A binder for this helix-turn-helix protein from Bacillaceae faces a mixed surface, where hydrophobic side chains on helices lie beside polar and charged groups. The chemical problem is to bury the first kind without stripping water from the second and leaving them unpartnered.

Target sequence: MELGTTLRRMRRNAGYSQEFFSEKMHMSRSNISKLESNKLDIRGRDLIRWAQETNSQDILIALVCNVDVASAGQMIADTLQSVGTILLGGLI

Starting minibinder, 63 residues: SSPEEEADRQFLLLLGRNLKDDPDMPPDARRTAAGAIDLARAGADLKVVKKILVRVIVVFHNQ

Predicted complex (target, then binder):
């Protein structure tokens, strides 16, 4: 599985340049480029932060569970329901 | 187990450890990630481990 392609997709989907995103992630632009081209392995906490900063939780869950994005979206919905979140999701 | 299943297990262990050891994660989330690691090592169905880790990710993401 090529994590770099998924990371690039997340960033591009959010509309961020590598340079802008490097500032959001507190990483060098060079490191962003290496991560997206699989020349550097991403740490787990950085992977979660990558999904947070690009609003790509569904893509991250799809990767973790090895399922399609639609199934990941359903898993997120099921998870929110199962942890007793009665209010509509999205409150921070 | 199949090579695909073992690769899944190793990825889930790596993710779980990174969550458990991350000081930016809430203590309850870190404890839950540690439980997922224990289950993966004990040979639990990886679907169960995945559901636990998904819960940690979803809760953290929405904070």
């Amino acid at each position: 599985m090529e994590l770099g392609t998924t990371l690039r997709r997340m960033r591009r989907n959010a509309g961020y340049s590598q340079e802008f995103f490097s500032e959001k992630m507190h990483m060098s632009r060079s490191n962003i480029s290496k991560l997206e081209s699989n020349k550097l392995d991403i740490r787990g906490r950085d992977l979660i932060r990558w999904a947070q900063e690009t609003n790509s939780q569904d893509i991250l869950i799809a990767l973790v569970c090895n399922v399609d994005v639609a199934s990941a979206g359903q898993m997120i919905a099921d998870t929110l329901q199962s942890v007793g979140t009665i209010l509509l999701g999205g409150l921070i | 187990s199949s090579p695909e299943e073992e690769a899944d297990r190793q990825f889930l262990l790596l993710l779980g450890r990174n969550l458990k050891d991350d000081p930016d994660m809430p203590p309850d989330a870190r404890r839950t990630a540690a439980g997922a690691i224990d289950l993966a090592r004990a040979g639990a169905d990886l679907k169960v481990v995945k559901k636990i880790l998904v819960r940690v990710i979803v809760v953290f993401h929405n904070q």

Every structure, gain, loss and tie described here is a computational estimate, not a measurement. Each round mutates the template, the best design so far. Mutations are always in the binder, and target residues are identified as such.

Does the I57H, Q63V variant improve binding to the target?

Result: No, a regression is predicted. In the template, Ile57 on helix 3 rests against target Ile61, while the terminal Gln63 has no lasting partner. The variant cannot be placed reliably, so lost hydrophobic packing is only a possible cause. Neither mutation is kept.

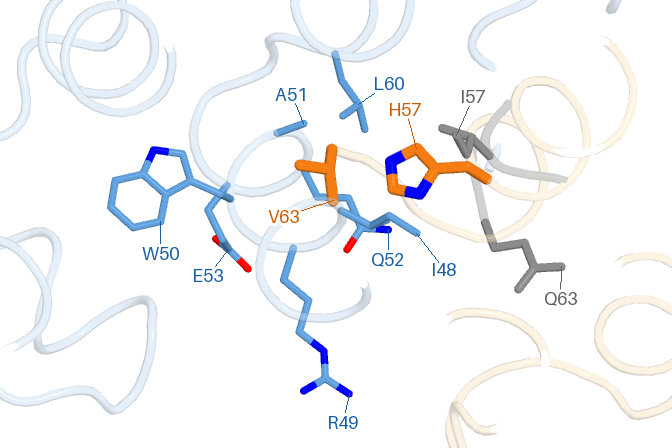
I57H and Q63V overlaid on the template's pose near target Ile48, Gln52 and Leu60, with old side chains gray, new ones orange and target residues blue. Throughout, dashed lines are the polar contacts of just the one model drawn; a bond that most other predictions lack is treated as absent in the text.

What happens to affinity when D22N and F60L are introduced?

Result: Predicted affinity falls, and both are dropped. The loop residue Asp22 lies against target Arg45, and Phe60 on helix 3 against target Ile48 and Gln52. The variant gives up a charge and a ring together, and its pose is too uncertain to show which matters.

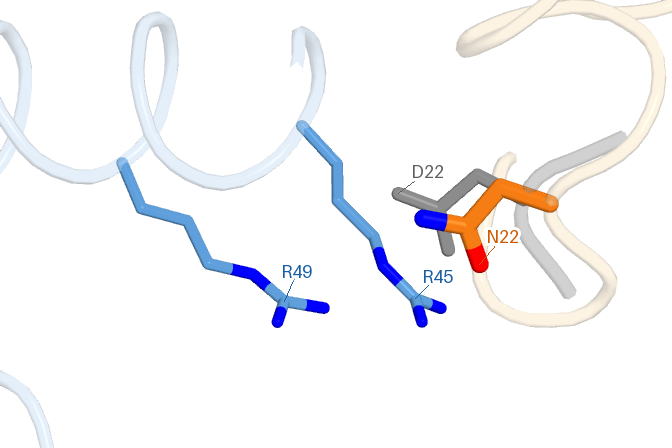
D22N overlaid on the template's pose, with target Arg45 and Arg49.

Could F11Y with I57W weaken the interaction?

Result: Yes, it is expected to, so the template stays. Phe11 on helix 1 meets target Val64, and Ile57 meets target Ile61. Larger, partly polar replacements may fit these hydrophobic spots poorly, though no dependable pose emerges to confirm it.

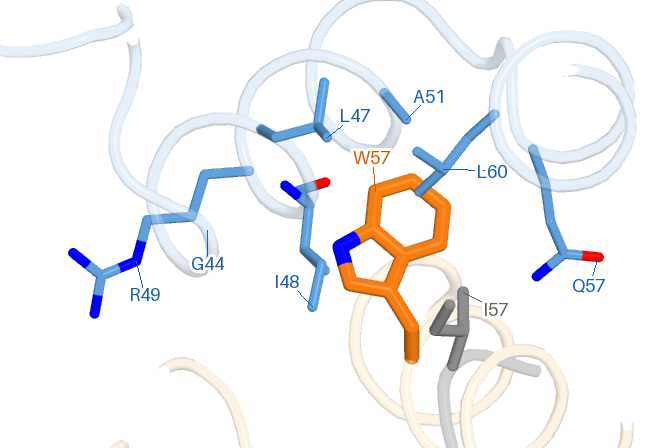
I57W overlaid on the template's pose, near target Leu47, Ile48 and Leu60.

Claim: the D8E, L14R variant is a better binder than the template. Agree or disagree?

Result: Agree, it is predicted to bind far better. Neither original helix 1 residue has a steady target contact. Now Glu8 grazes target Cys65 and Asn66, and Arg14 hydrogen-bonds to the backbone of target Met1. Asn18 also gains a backbone-to-backbone hydrogen bond with target Gly44, while Phe11 leaves target Val64. Longer polar side chains may extend the helix's reach, but neither can be credited alone. Both enter the template.

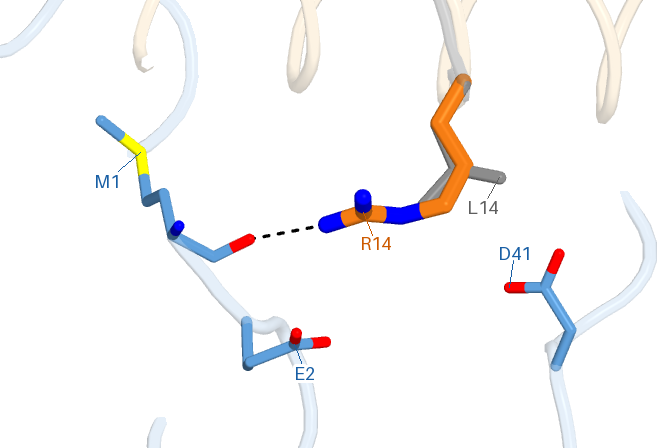
L14R with target Met1, Glu2 and Asp41, the old binder overlaid on the new pose.

Does V48I cost us anything in binding?

Result: No cost; modelled binding holds. Neither side chain at this helix 3 position engages the target. Arg14 loses its bond to target Met1, which suggests that bond is dispensable. Val48 stays.

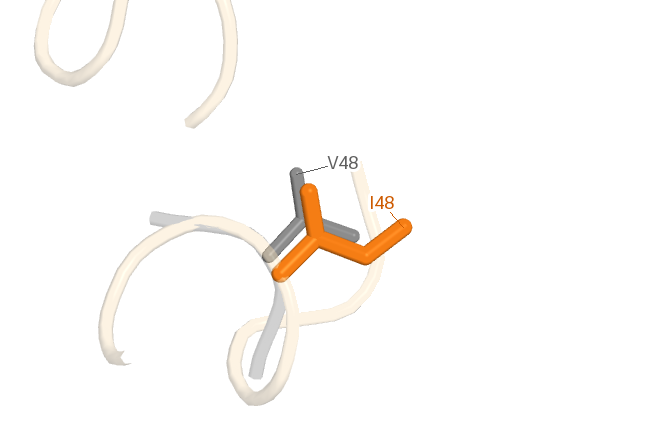
V48I, with no target residue near enough to draw.

Does H61L represent an improvement in binding?

Result: No, a large regression is predicted. His61 on helix 3 sits against target Gln52 and Gln57, with a backbone hydrogen bond to the former. Leucine keeps all this and adds target Ile48. Elsewhere, Asp24 gains a salt bridge to target Arg45 and Arg14 loses its hydrogen bond. These contacts do not explain the drop, though a polar ring may suit the glutamines better than a hydrocarbon does. His61 stays.

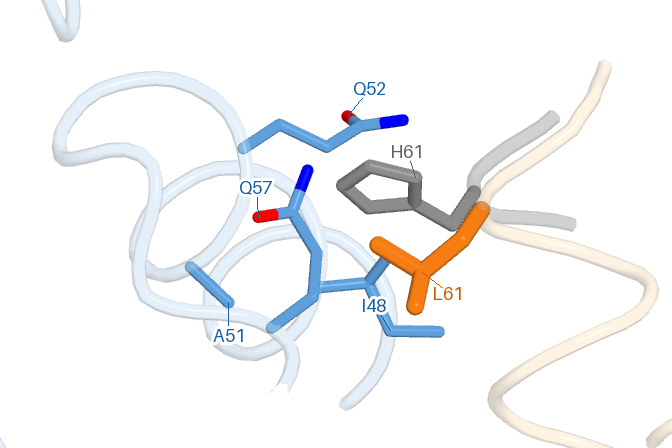
H61L with target Ile48, Ala51, Gln52 and Gln57.

What happens to affinity when L19F and V56M are introduced?

Result: Computed affinity rises. Leu19 on helix 1 touches target Gly44, whereas Phe19 also covers target Leu47 and Ile48, and His61 picks up target Ala51. Position 56 on helix 3 has no steady contact either way. Broader hydrophobic burial by the ring is the likelier cause, although it is not tested alone. Both mutations are carried forward.

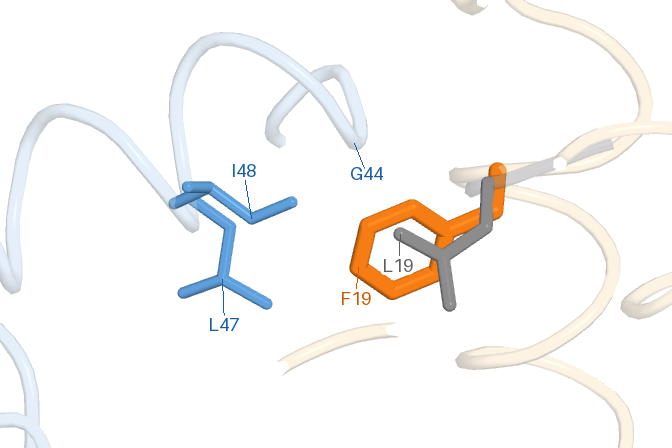
L19F with target Gly44, Leu47 and Ile48.

Could F60L alone weaken the interaction?

Result: Unlikely; it is predicted to strengthen it. Phe60 only brushes target Ile48 and Gln52, while Leu60 settles onto that isoleucine, and the binder's loop residue Met25 gains target Gly44. The smaller, branched side chain seems to fit better, and it joins the template. This casts suspicion on D22N in the second round, although the template was different then.

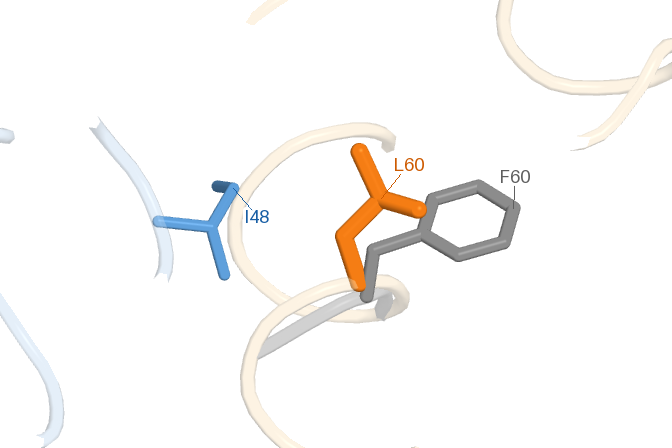
F60L with target Ile48.

Claim: the V58Q variant binds better than the template. Agree or disagree?

Result: Disagree; it is modelled to bind worse. Val58 on helix 3 nestles among target Ile76, Thr79 and Leu80, but glutamine merely skims target Gln57, Ile61 and Ile76. Ile57 shifts from target Ile61 to target Leu60, Arg55 loses target Thr79, and His61 loses target Ala51. An amide probably suits this largely nonpolar patch poorly. Val58 stays.

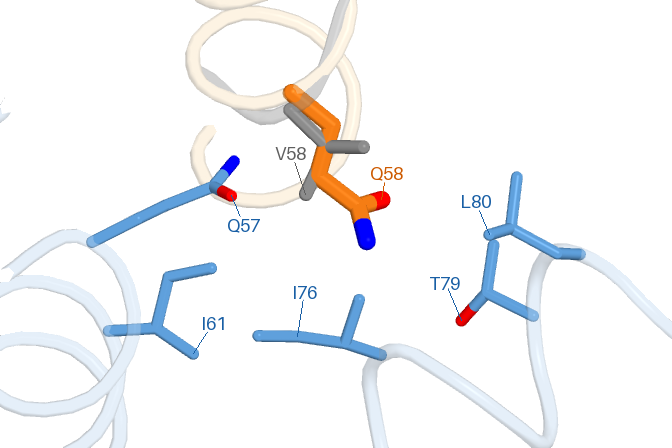
V58Q with target Gln57, Ile61, Ile76, Thr79 and Leu80.

Do K20L and A40L cost us any binding?

Result: No, predicted binding holds. Position 20 on helix 1 and position 40 on helix 2 lack steady target contacts before and after, so the leucines apparently add nothing to the interface. Met25 slips off target Gly44. The template is unchanged.

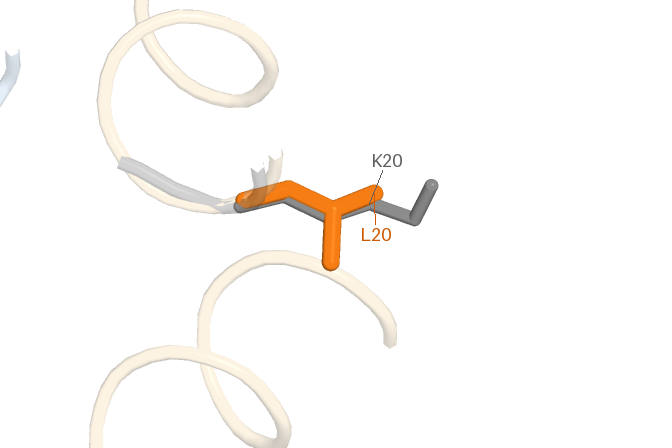
K20L, with no target residue near enough to draw.

Is the F11I, L60M variant an improvement?

Result: No, it is a computed regression. Phe11 spans target Met1, Leu3 and Leu63, while isoleucine reaches only the first. Met60 keeps target Ile48 and adds target Arg45 and a backbone hydrogen bond to target Gln52. Other contacts also appear, including a salt bridge from Arg14 to target Asp41, though His61 loses target Ala51. Losing the ring's coverage may outweigh the gains, but either mutation could be responsible. Both are dropped.

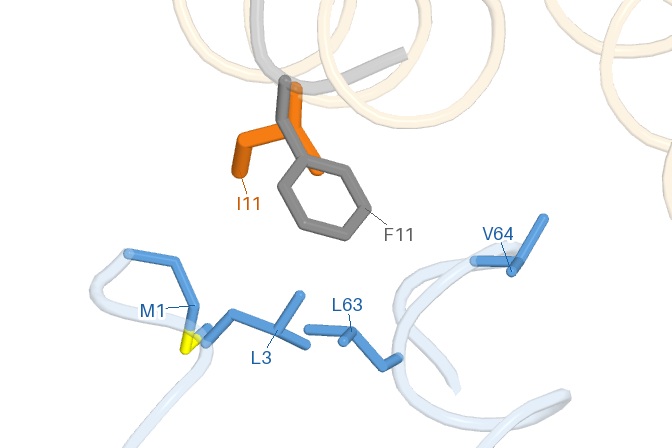
F11I with target Met1, Leu3, Leu63 and Val64.

What happens to affinity with N18L and H61W?

Result: It is predicted to fall. Leu18 on helix 1 leans on target Arg43 and Gly44 but lacks the backbone hydrogen bond that Asn18 makes. Trp61 adds target Ser56 but loses the backbone bond to target Gln52. Among other shifts, Phe11 leaves target Leu3. Trading hydrogen bonds for bulk may be unfavorable here, and neither mutation is kept.

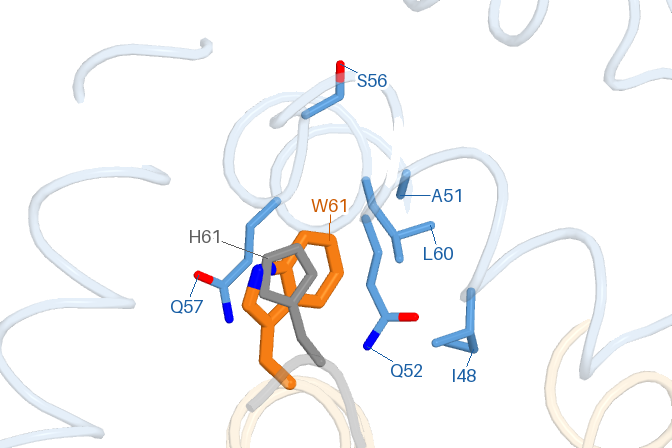
H61W with target Ala51, Gln52, Ser56 and Gln57.

Could D24V weaken the interaction?

Result: Unlikely; it is expected to stay similar. The loop residue Asp24 forms salt bridges with target Arg43 and Arg45. Valine retains only packing against the latter, and Asp22 also loses its bridge to target Arg43. Such ion pairs may earn little once the cost of shedding water is paid. Asp24 stays.

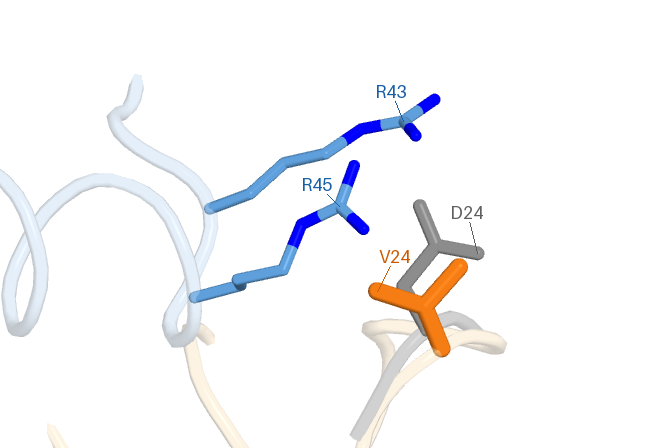
D24V with target Arg43 and Arg45.

Claim: the K50N, H61Y variant binds better than the template. Agree or disagree?

Result: Disagree; predicted binding is about equal. Lys50 on helix 3 touches target Cys65 and hydrogen-bonds to its backbone. Asparagine loses that bond but lies against target Val64 and Cys65. Tyr61 reproduces the histidine's contacts, plausibly because it too is a polar ring, while Val58 loses target Ile76. The template stands.

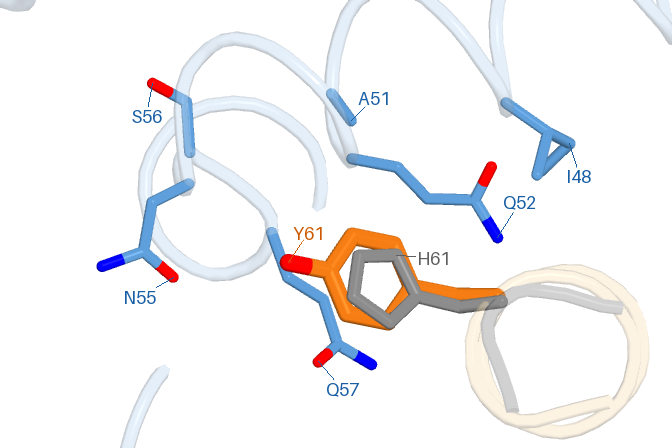
H61Y with target Ala51, Gln52 and Gln57.

Do K50V and H61S cost us anything?

Result: Yes, some binding is predicted to be lost. Val50 makes the same exchange of contacts as the tolerated Asn50. Ser61 keeps the backbone bond to target Gln52 and hydrogen-bonds to target Gln57, but no longer packs against them or target Ala51. This suggests, without isolating the cause, that polarity cannot replace the ring. Both are dropped.

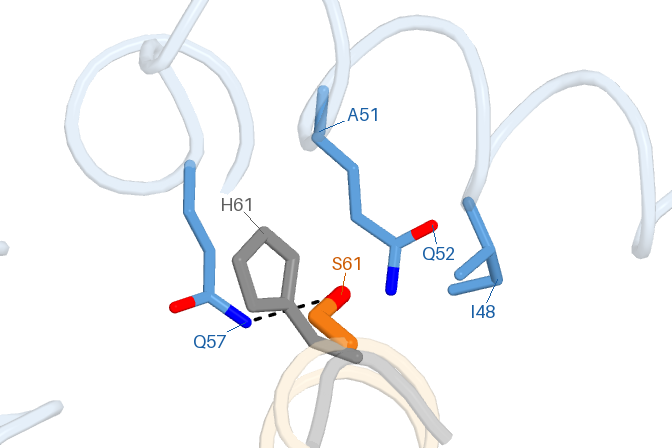
H61S with target Ile48, Ala51, Gln52 and Gln57.

Does the N18S, H61Y variant improve binding?

Result: No; modelled binding is neither better nor worse. Ser18 preserves the bond to target Gly44, which uses only backbone atoms. Tyr61 again matches the histidine's contacts, and Val58 again loses target Ile76. Neither mutation is adopted.

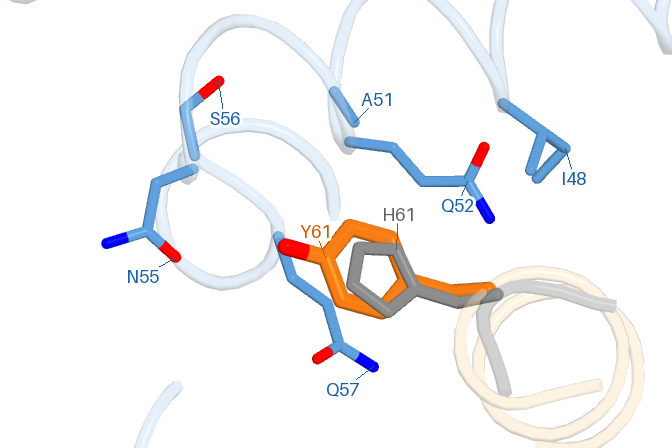
H61Y near target Gln52, Asn55, Ser56 and Gln57.

What happens to affinity when H61Y is introduced by itself?

Result: Predicted affinity holds steady. Tyrosine keeps target Ala51, Gln52 and Gln57 and the backbone bond, while Val58 loses target Ile76. Its neutrality implies that K50N and N18S also have little effect. His61 stays.

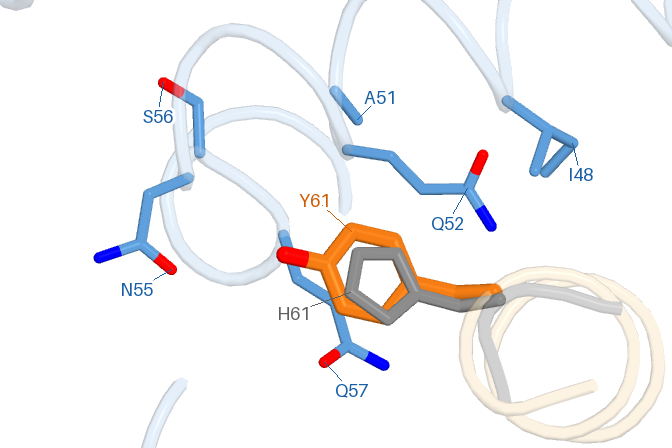
H61Y beside target Ile48, Ala51, Gln52 and Gln57.

Could R9K with N18I weaken the interaction?

Result: Unlikely; computed binding stays similar. Position 9 on helix 1 has no steady partner either way, and Ile18 keeps the backbone bond to target Gly44, unlike Leu18 earlier. The Arg14 hydrogen bond again disappears without evident penalty. The template is unchanged.

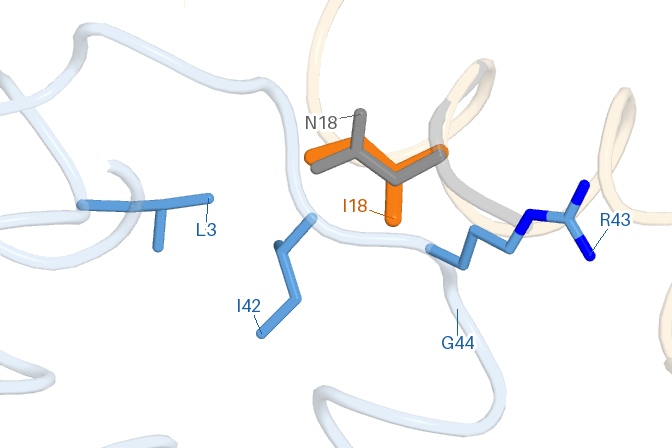
N18I with target Leu3, Ile42, Arg43 and Gly44.

The best design overall carries D8E, L14R, L19F, V56M and F60L, and is predicted to bind far better than the start, with a confidently modelled interface.

Its sequence: SSPEEEAERQFLLRLGRNFKDDPDMPPDARRTAAGAIDLARAGADLKVVKKILVRMIVVLHNQ

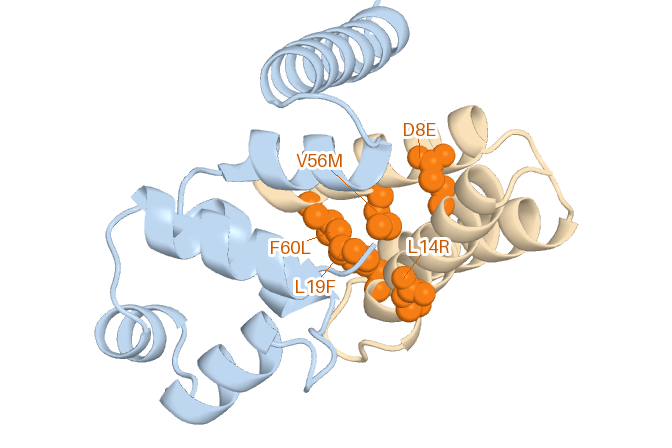
The whole final complex, with the target pale blue, the binder pale orange and the side chains that differ from the start as orange spheres.

The predictions favor a binder that covers this target's hydrophobic patches with helices 1 and 3. On helix 1, that means phenylalanine at 11, over target Met1, Leu3 and Leu63, and at 19, over target Gly44, Leu47 and Ile48. The long, charged Glu8 and Arg14 are favored as a pair. Position 18 accepts varied side chains where its backbone bond to target Gly44 survives.

On helix 3, the predictions favor aliphatic residues: Ile57 against target Ile48 and Ile61, Val58 against target Ile76, Thr79 and Leu80, and leucine rather than phenylalanine at 60. Position 61 does best with a moderately sized polar ring, histidine or tyrosine, beside the target's glutamines. In the loop facing the target's arginines, Asp22 seems worth keeping, while Asp24 is replaceable. The clearest things to avoid are leucine at 61 and glutamine at 58. Paired mutations also warn against serine or tryptophan at 61 and against replacing Phe11 or Ile57, and changes made only away from the interface bring no predicted gain.